The target is a bacterial baseplate protein, possibly a single domain of it.

Target sequence: MTTALTDITATDWSPRLGEIGQVVTDLDDISQCIRIILETPTGSRAHEPLFGSDLWRYVDYPVREAIPHVIREAIDAITLWEPRAMLISVKPVLTEAVNGRLKVQVEWAMKEYASDVQQTEVTL

Starting binder sequence: MSKKEKLKKKIKKIVEEGKKKFGDDVEVFFYKFKQKGYDPDDDDDEKEYVFVNVSREDEDGEFKYDNFIIEVDN

The predicted pose of the binder on its target:
């Protein structure tokens, strides 16, 4: 567990009592963090070599073989590195992705504030 | 009914609903994982979940699927 997971400032202050603007900002921050987690190969950050995910390994896999790996990698990476999000689903998008493109849709909500379901999409 | 039996029943129901939607030859994938609660300082606030994916490739080569995340202890 790295220090990035303990920097959840909005949740430390009872954000339900805060502003609607603060909730929107937190949702945007979480969505961006999820994208960064999934886009960043592990080992690519010198100061946080465990940060990220290894989704990149599965970009060229046949779709049927990729599905379990993509789901495990995404769940593990997000639950480890973005604890503010409650995962609802992980959907590898299997449309005619052109040669080596992997798209993953993640549905999530903020854990404590009963946010609407959010959707974050990453293409590798 | 025990918590373990309740979980198995929920999974079986999900699989059967998937078969109704997609056909009897669905593929099923399970993955158990833990998520921490909202308090990062409370290591005892981890809960267990099961990801369930039910999918089928149709005759046109398109995947159709449903997935669900179920809390193990509920």
């Amino acid at each position: 567990m790295t220090t990035a997971l303990t920097d959840i400032t909005a949740t430390d202050w009872s954000p339900r009592l805060g502003e609607i603007g603060q909730v929107v900002t937190d949702l945007d921050d979480i969505s961006q963090c999820i994208r960064i987690i999934l886009e960043t190969p592990t080992g690519s950050r010198a100061h946080e070599p465990l940060f990220g995910s290894d989704l990149w390994r599965y970009v060229d896999y046949p779709v049927r073989e990729a599905i379990p790996h993509v789901i495990r990698e995404a769940i593990d990476a997000i639950t480890l590195w973005e604890p503010r999000a409650m995962l609802i689903s992980v959907k590898p998008v299997l449309t005619e992705a052109v040669n080596g493109r992997l798209k993953v849709q993640v549905e999530w909500a903020m854990k404590e504030y009963a946010s609407d379901v959010q959707q974050t999409e990453v293409t590798l | 009914m025990s918590k373990k039996e309740k979980l198995k029943k929920k999974i079986k129901k999900i699989v059967e609903e998937g078969k109704k939607k997609f056909g009897d030859d669905v593929e099923v994938f399970f993955y158990k994982f833990k998520q921490k609660g909202y308090d990062p300082d409370d290591d005892d606030d981890e809960k267990e979940y099961v990801f369930v994916n039910v999918s089928r490739e149709d005759e046109d080569g398109e995947f159709k699927y449903d997935n669900f995340i179920i809390e193990v202890d509920n």

Nothing here comes from a lab measurement: the structures and the effect of every change are computed predictions.

What happens in trial 1, when the binder receives Phe29Ala?

Predicted binding is greatly reduced, so the starting design remains the reference, the best design so far. Phe29, on the binder's first strand, lies against Pro68, Ile71 and Arg72 of a target helix. With alanine, the model cannot place the binder reliably, probably because a methyl group cannot cover the surface that the ring does.

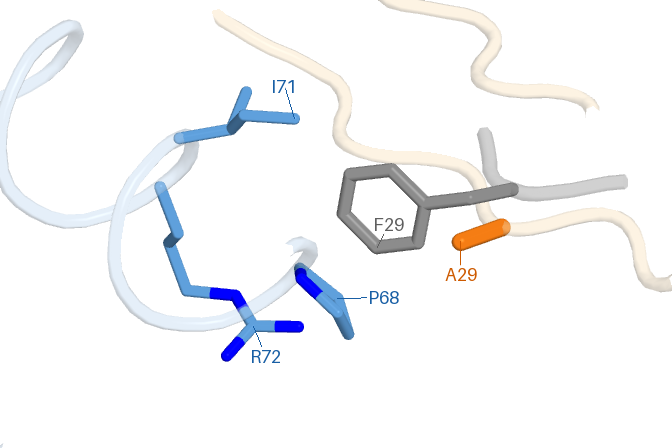
Phe29Ala beside the target's Pro68, Ile71 and Arg72, with the old side chain in gray, the new one in orange and target residues in blue. Each close-up shows one of several predicted models, with close polar atoms joined by dashes; a bond that most other predictions lack is treated as absent in the text.

How does Asn67Ser, on the binder's third strand, fare in trial 2?

Predicted binding is essentially unchanged, and the reference stays. Asparagine and serine both only graze the target's Ser89, Val90 and Lys91, so this design seems to depend little on the amide.

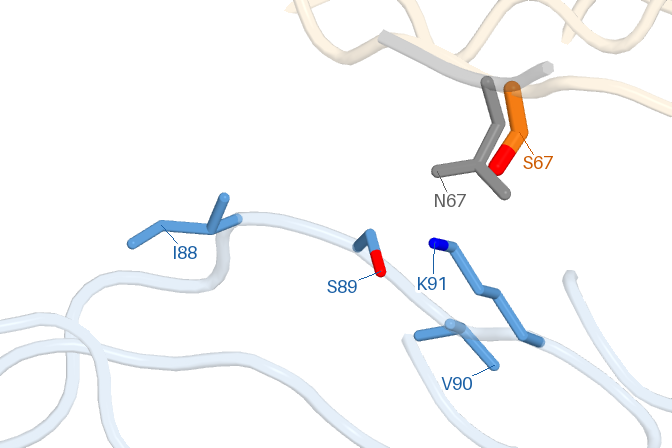
Asn67Ser with the target's Ile88, Ser89, Val90 and Lys91.

What do Tyr31Lys and Lys34Leu do together in trial 3?

The calculation strongly disfavors the pair, and neither is kept. Both sit on the first strand, where Tyr31 rests on the target's helical Arg72, Ile75 and Asp76 and hydrogen-bonds to Asp76, while Lys34 just brushes the target's Thr79. The variant has no dependable bound structure. Losing the tyrosine is the likelier cause, though this trial cannot separate the two.

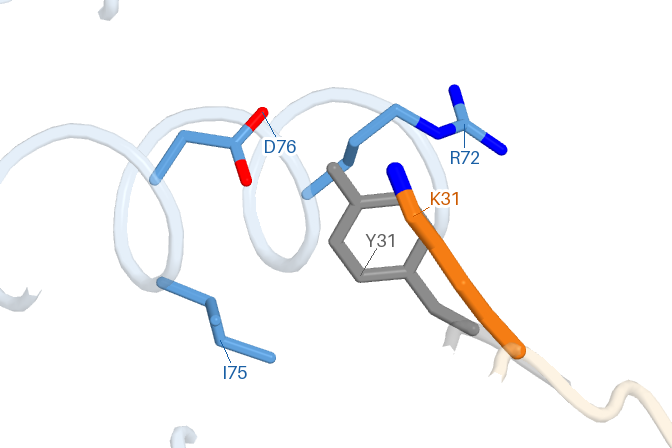
Tyr31Lys with the target's Arg72, Ile75 and Asp76.

And Tyr31Leu on its own, in trial 4?

Predicted binding is sharply reduced, and the substitution is dropped. The model finds no convincing placement for the binder. Leucine is hydrophobic, but it has neither a flat ring to lay on the target's Arg72 and Ile75 nor a hydroxyl for Asp76, and either loss could matter.

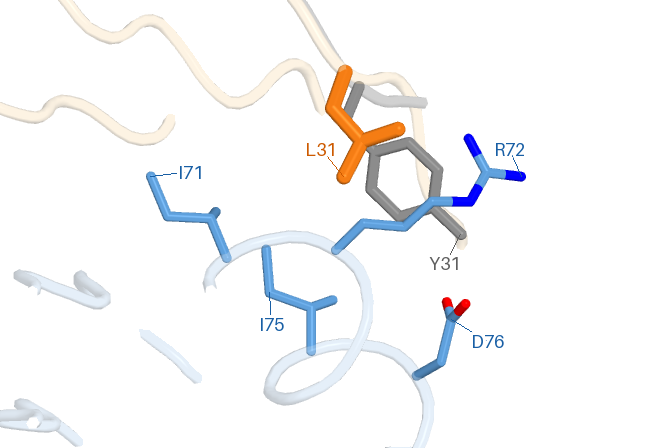
Tyr31Leu with the target's Ile71, Arg72, Ile75 and Asp76.

What is the effect of Glu62Asp in trial 5?

It leaves predicted binding about the same, and Glu62 stays. Neither acid makes lasting contact with the target from this third-strand position, which fits the indifference to a shorter side chain of the same charge.

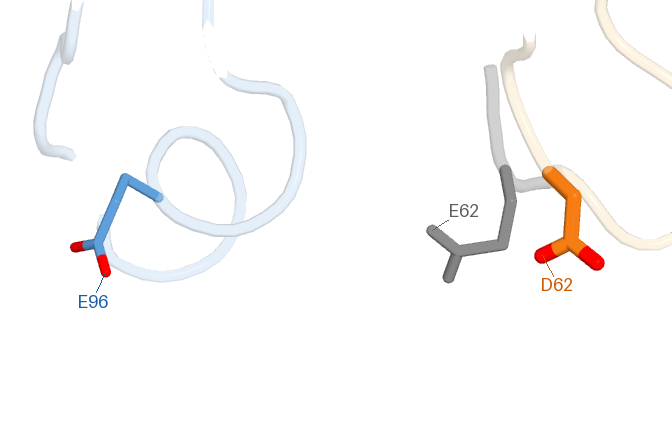
Glu62Asp with the target's Glu96.

How does the binder respond to Tyr31Ala in trial 6?

The substitution is heavily disfavored by the calculation and is not kept. Alanine removes the ring and hydroxyl that meet the target's Arg72, Ile75 and Asp76, and no reliable complex emerges. Together with the leucine result, this suggests that the helix calls for more here than a nonpolar side chain.

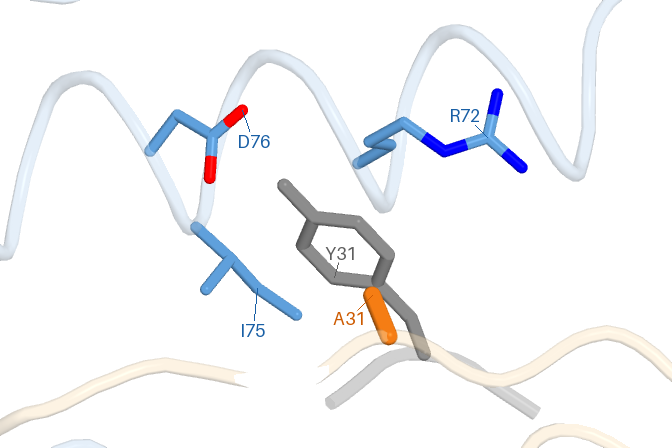
Tyr31Ala with the target's Arg72, Ile75 and Asp76.

What comes of combining Lys36Pro, Asp41Lys, Glu57Ile and Asn67Ser in trial 7?

Predicted binding is improved, and all four enter the new reference. On the second strand, Ile57 settles against the target's Arg64, where glutamate had no stable contact. In the loop after the first strand, Pro36 gives up a backbone hydrogen bond to the target's Lys111 and lightly touches Pro83, Met86 and Lys111. Position 41 still makes no lasting contact, and position 67 only a faint one. The binder's Gln35 also shifts its packing from the target's Thr79 to Leu87.

The added packing or a stiffer loop could explain the gain, but no single substitution can be credited.

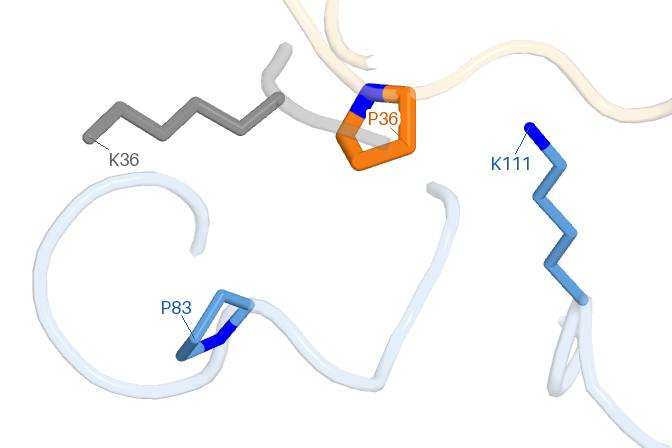
Lys36Pro with the target's Pro83 and Lys111, the old binder laid onto the new pose.

Where do Tyr31Phe, Phe33Tyr, Gln35Tyr and Asn53Tyr lead in trial 8?

Predicted binding is reduced by a wide margin, and the set is discarded. No trustworthy complex is obtained, leaving only the old contacts to reason from. Phe31 lacks the hydroxyl that bonds to the target's Asp76, while Tyr33 adds one where phenylalanine lies on the target's Ile75 and Thr79. Tyr35 replaces a glutamine bonded to the backbone of the target's Leu87, and Tyr53 adds bulk near the target's Ile67 and Ile71. Any of these could contribute.

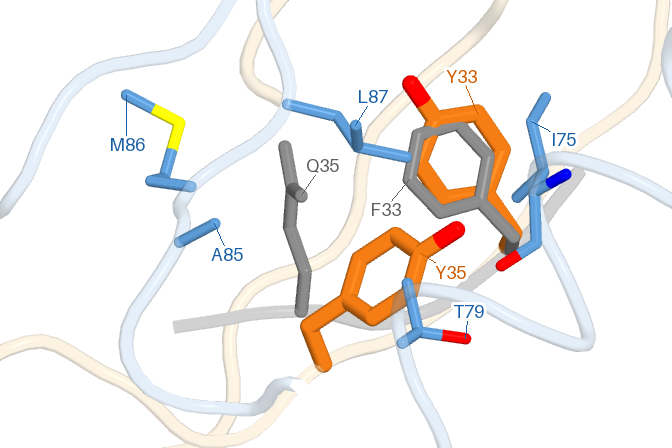
Gln35Tyr and Phe33Tyr with the target's Ile75, Thr79, Ala85, Met86 and Leu87, the variant laid onto the earlier design's pose.

How do Tyr38Phe and Tyr65Asn fare in trial 9?

The calculation favors them, and this variant becomes the reference. In the binder's loop, Tyr38 lies on the target's Met86, whereas Phe38 also reaches Ile88 and Ala114, a nonpolar patch that plausibly suits a ring without a hydroxyl. On the third strand, Asn65 loses tyrosine's packing against the target's Pro92 and Leu94 but retains the contact with Lys91 and the hydrogen bond to Pro92's backbone.

Elsewhere, the binder's Pro36 and Phe51 gain contact with the target's Met86 and Ser89, respectively, while its Ile57 and Ile69 ease away from Arg64 and Leu87. Each substitution's share of the gain is unknown.

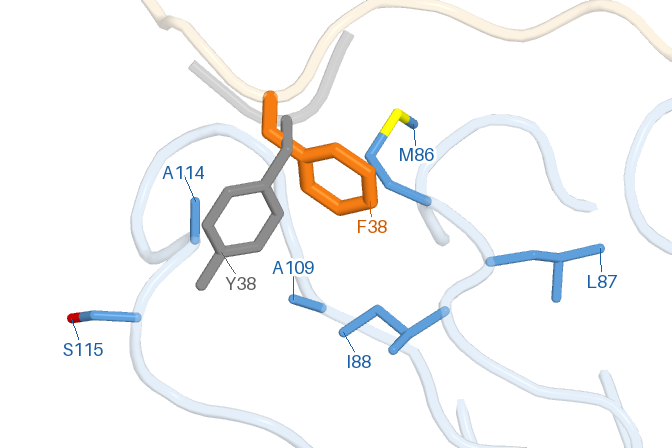
Tyr38Phe with the target's Met86, Leu87, Ile88, Ala109, Ala114 and Ser115.

What about Gln35Leu with Ile57Phe, in trial 10?

The pair greatly reduces predicted binding and is not carried forward. The binder's position on the target becomes uncertain. Gln35 lies along the target's Met86 and Leu87, and leucine cannot reproduce its side-chain hydrogen bonding to the Leu87 backbone. That is a plausible cause, but Phe57, replacing an isoleucine that only skims the target's Arg64, may also interfere.

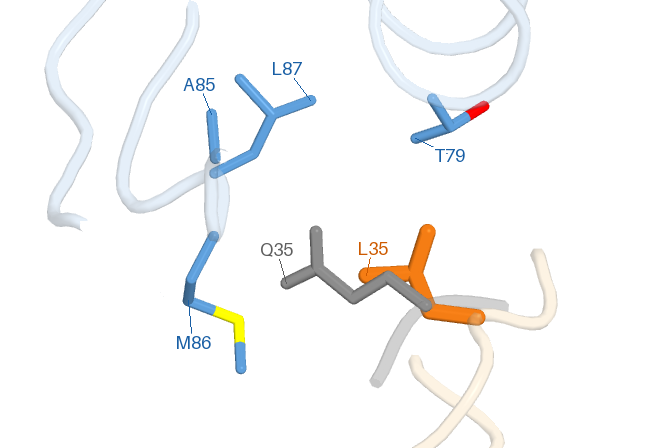
Gln35Leu with the target's Thr79, Ala85, Met86 and Leu87.

What does Ser67Pro do in trial 11?

Predicted binding is reduced, so serine stays. In the current reference, Ser67 hydrogen-bonds to the backbone of the target's Val90. Proline rests on the target's Ser89 and Lys91 but loses that bond, and the bond from the binder's Asn65 to the target's Pro92 goes too. With no hydroxyl or backbone NH, proline probably fits poorly along this target strand, and renewed packing by the binder's Ile57 and Ile69 does not compensate.

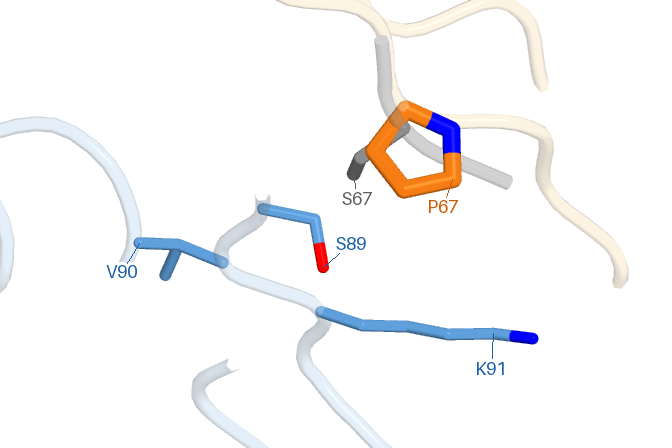
Ser67Pro with the target's Ser89, Val90 and Lys91.

How does trial 12 turn out, with Gly37Ala, Phe38Tyr, Asn65Glu and Ser67Asn?

This set is disfavored by the calculation, and the reference holds. The binder's loop gains hydrogen bonds, from the Ala37 backbone to the target's Lys111 and from Tyr38 to the backbone of the target's Ala114. On the third strand, however, Glu65 and Asn67 make only glancing contact, and the bonds to the target's Pro92 and Val90 disappear. The losses along the strand may outweigh the gains in the loop, though the effects are not separated.

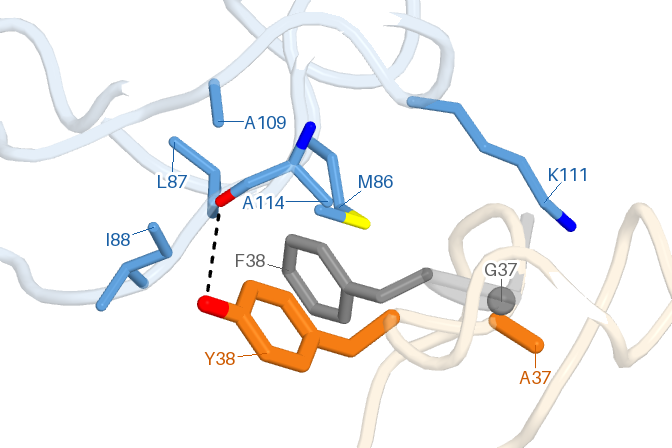
Phe38Tyr and Gly37Ala with the target's Met86, Leu87, Ile88, Ala109, Lys111 and Ala114.

What follows from Gln35Asn, Gly37Ala, Phe51Leu and Asn65Tyr in trial 13?

Predicted binding is much reduced, and none is kept. The shorter Asn35 no longer bonds to the target's Leu87, and the binder's Pro36 and Phe38 come away from the target's Met86. On the second strand, Leu51 holds the target's helical Ile71 and Ile75 but loses the reach that phenylalanine has to Ser89 and Val90. Ala37 makes little contact, and Tyr65 preserves the bond to the target's Pro92.

Shortening side chains 35 and 51 may loosen the fit, despite a new salt bridge from the binder's Asp66 to the target's Lys91.

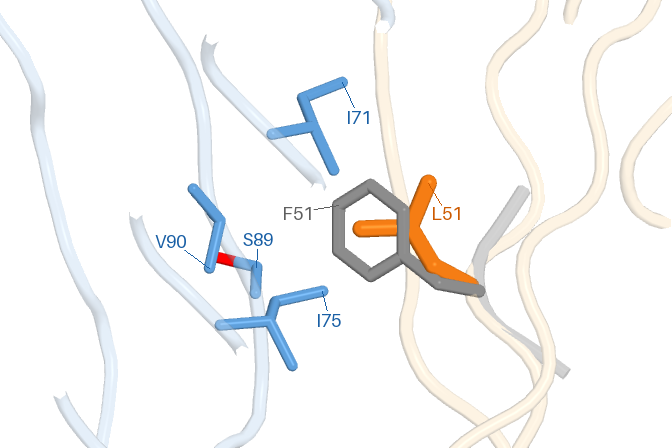
Phe51Leu with the target's Ile71, Ile75, Ser89 and Val90.

What is the result of Glu27Asp, Gly37Ala, Phe63Leu and Asn65Glu in trial 14?

Predicted binding is roughly unchanged, and the reference is retained. Asp27 keeps glutamate's salt bridge to the target's Arg64, and the Ala37 backbone bonds to the target's Lys111. Phe63 lies on the target's Val63, Ile67 and Leu94, whereas Leu63 here holds only Ile67. Glu65 still meets the target's Lys91, but the third strand's bonds to Pro92 and Val90 are lost. The contacts do not readily explain the level outcome, and opposing effects may be cancelling.

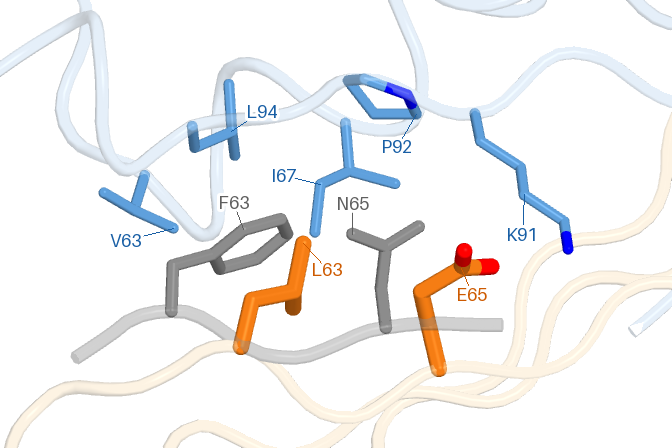
Phe63Leu and Asn65Glu with the target's Val63, Ile67, Lys91, Pro92 and Leu94.

How are Phe33Ile, Gln35Met, Phe38Trp and Asp39Tyr received in trial 15?

The calculation disfavors the combination, which is set aside. Ile33 keeps the target's Ile75 but loses Thr79, and Met35 rests on the target's Met86 without a bond to Leu87. Trp38 trades the target's Ile88 for Ala109, while Tyr39, like the aspartate before it, scarcely meets the target's Lys111. The backbone bond from the binder's Asp42 to Lys111 also goes. Extra hydrophobic bulk apparently does not make up for these losses.

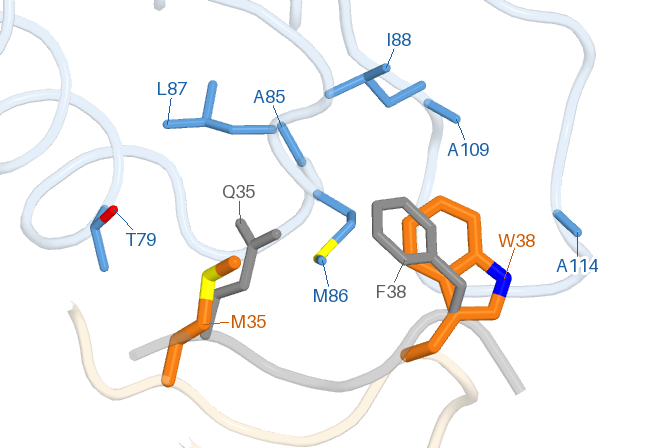
Phe38Trp and Gln35Met with the target's Thr79, Ala85, Met86, Leu87, Ile88, Ala109 and Ala114.

What does Phe63Leu do alone, in trial 16?

It improves predicted binding and joins the reference. Leucine keeps phenylalanine's contacts with the target's Val63, Ile67 and Leu94, adds Pro92, and forms a backbone-to-backbone hydrogen bond with Leu94. The binder's Ile57 also returns to the target's Arg64. The smaller side chain may let the third strand sit closer. By inference, the accompanying substitutions in trial 14 masked this benefit.

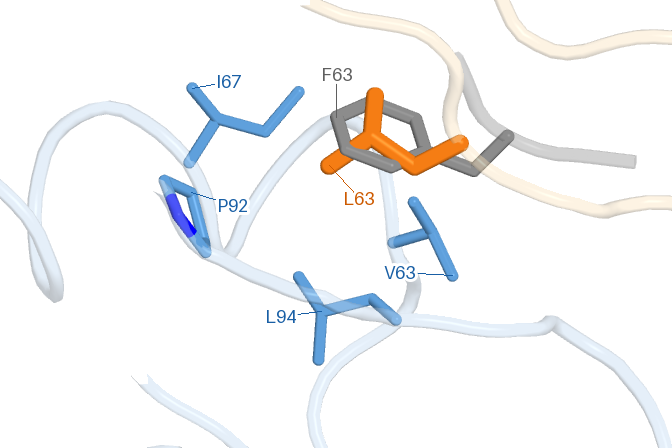
Phe63Leu with the target's Val63, Ile67, Pro92 and Leu94.

What happens with Ser55Gly and Asn65Pro in trial 17?

Predicted binding is severely reduced, and the reference stands. Gly55 loses serine's light touch on the target's Ile67, and Pro65 loses both the contact with the target's Lys91 and the bond to Pro92. The binder's Ser67 no longer bonds to the target's Val90, and its Phe51 and Asn53 lose packing on Ser89 and Ile71, respectively. Glycine and proline both tend to destabilize strands, so either could be disturbing the sheet.

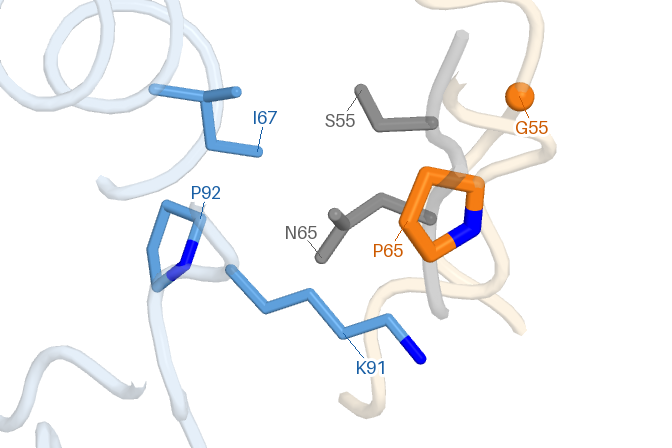
Asn65Pro and Ser55Gly with the target's Ile67, Lys91 and Pro92.

Which design comes out best overall?

It is the reference from trial 16, carrying Lys36Pro, Tyr38Phe, Asp41Lys, Glu57Ile, Phe63Leu, Tyr65Asn and Asn67Ser. Its predicted binding is greatly improved over the start, and its interface is modelled with confidence.

Final binder sequence: MSKKEKLKKKIKKIVEEGKKKFGDDVEVFFYKFKQPGFDPKDDDDEKEYVFVNVSRIDEDGELKNDSFIIEVDN

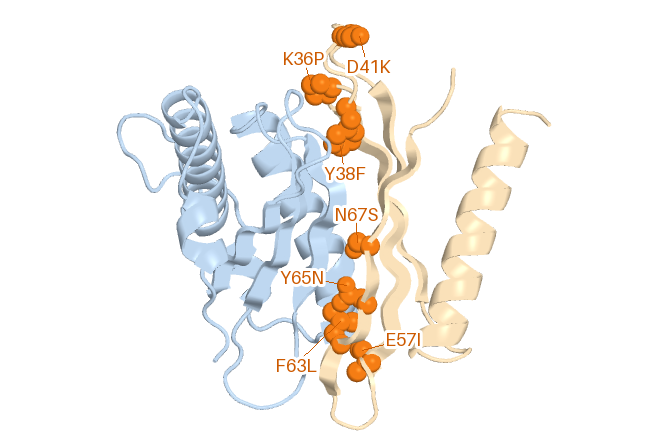
The whole final complex, with the target in pale blue, the binder in pale orange and side chains that differ from the start as orange spheres.

What does this target want from a binder?

Against the target's helix from Pro68 to Thr79, the predictions favor aromatic side chains. The evidence is firmest for the binder's Phe29 and for Tyr31, which also bonds to Asp76. Phe33 and Phe51 extend that surface, though they are only ever changed alongside other residues. At the hydrophobic patch formed by the target's Val63, Ile67, Pro92 and Leu94, leucine is favored over phenylalanine at binder position 63.

Along the target's strand, the favored design uses Gln35, Ser67 and Asn65 to hydrogen-bond to the backbone of Leu87, Val90 and Pro92, respectively. It also sets Phe38 on the target's Met86, Ile88 and Ala114, and places Glu27 and Ile57 by the target's Arg64. These preferences rest mostly on combined substitutions.

The predictions argue against stripping the ring from position 29 or 31 and against proline at 67. Less certainly, they argue against replacing Gln35, shrinking Phe51, or putting proline at 65 or glycine at 55.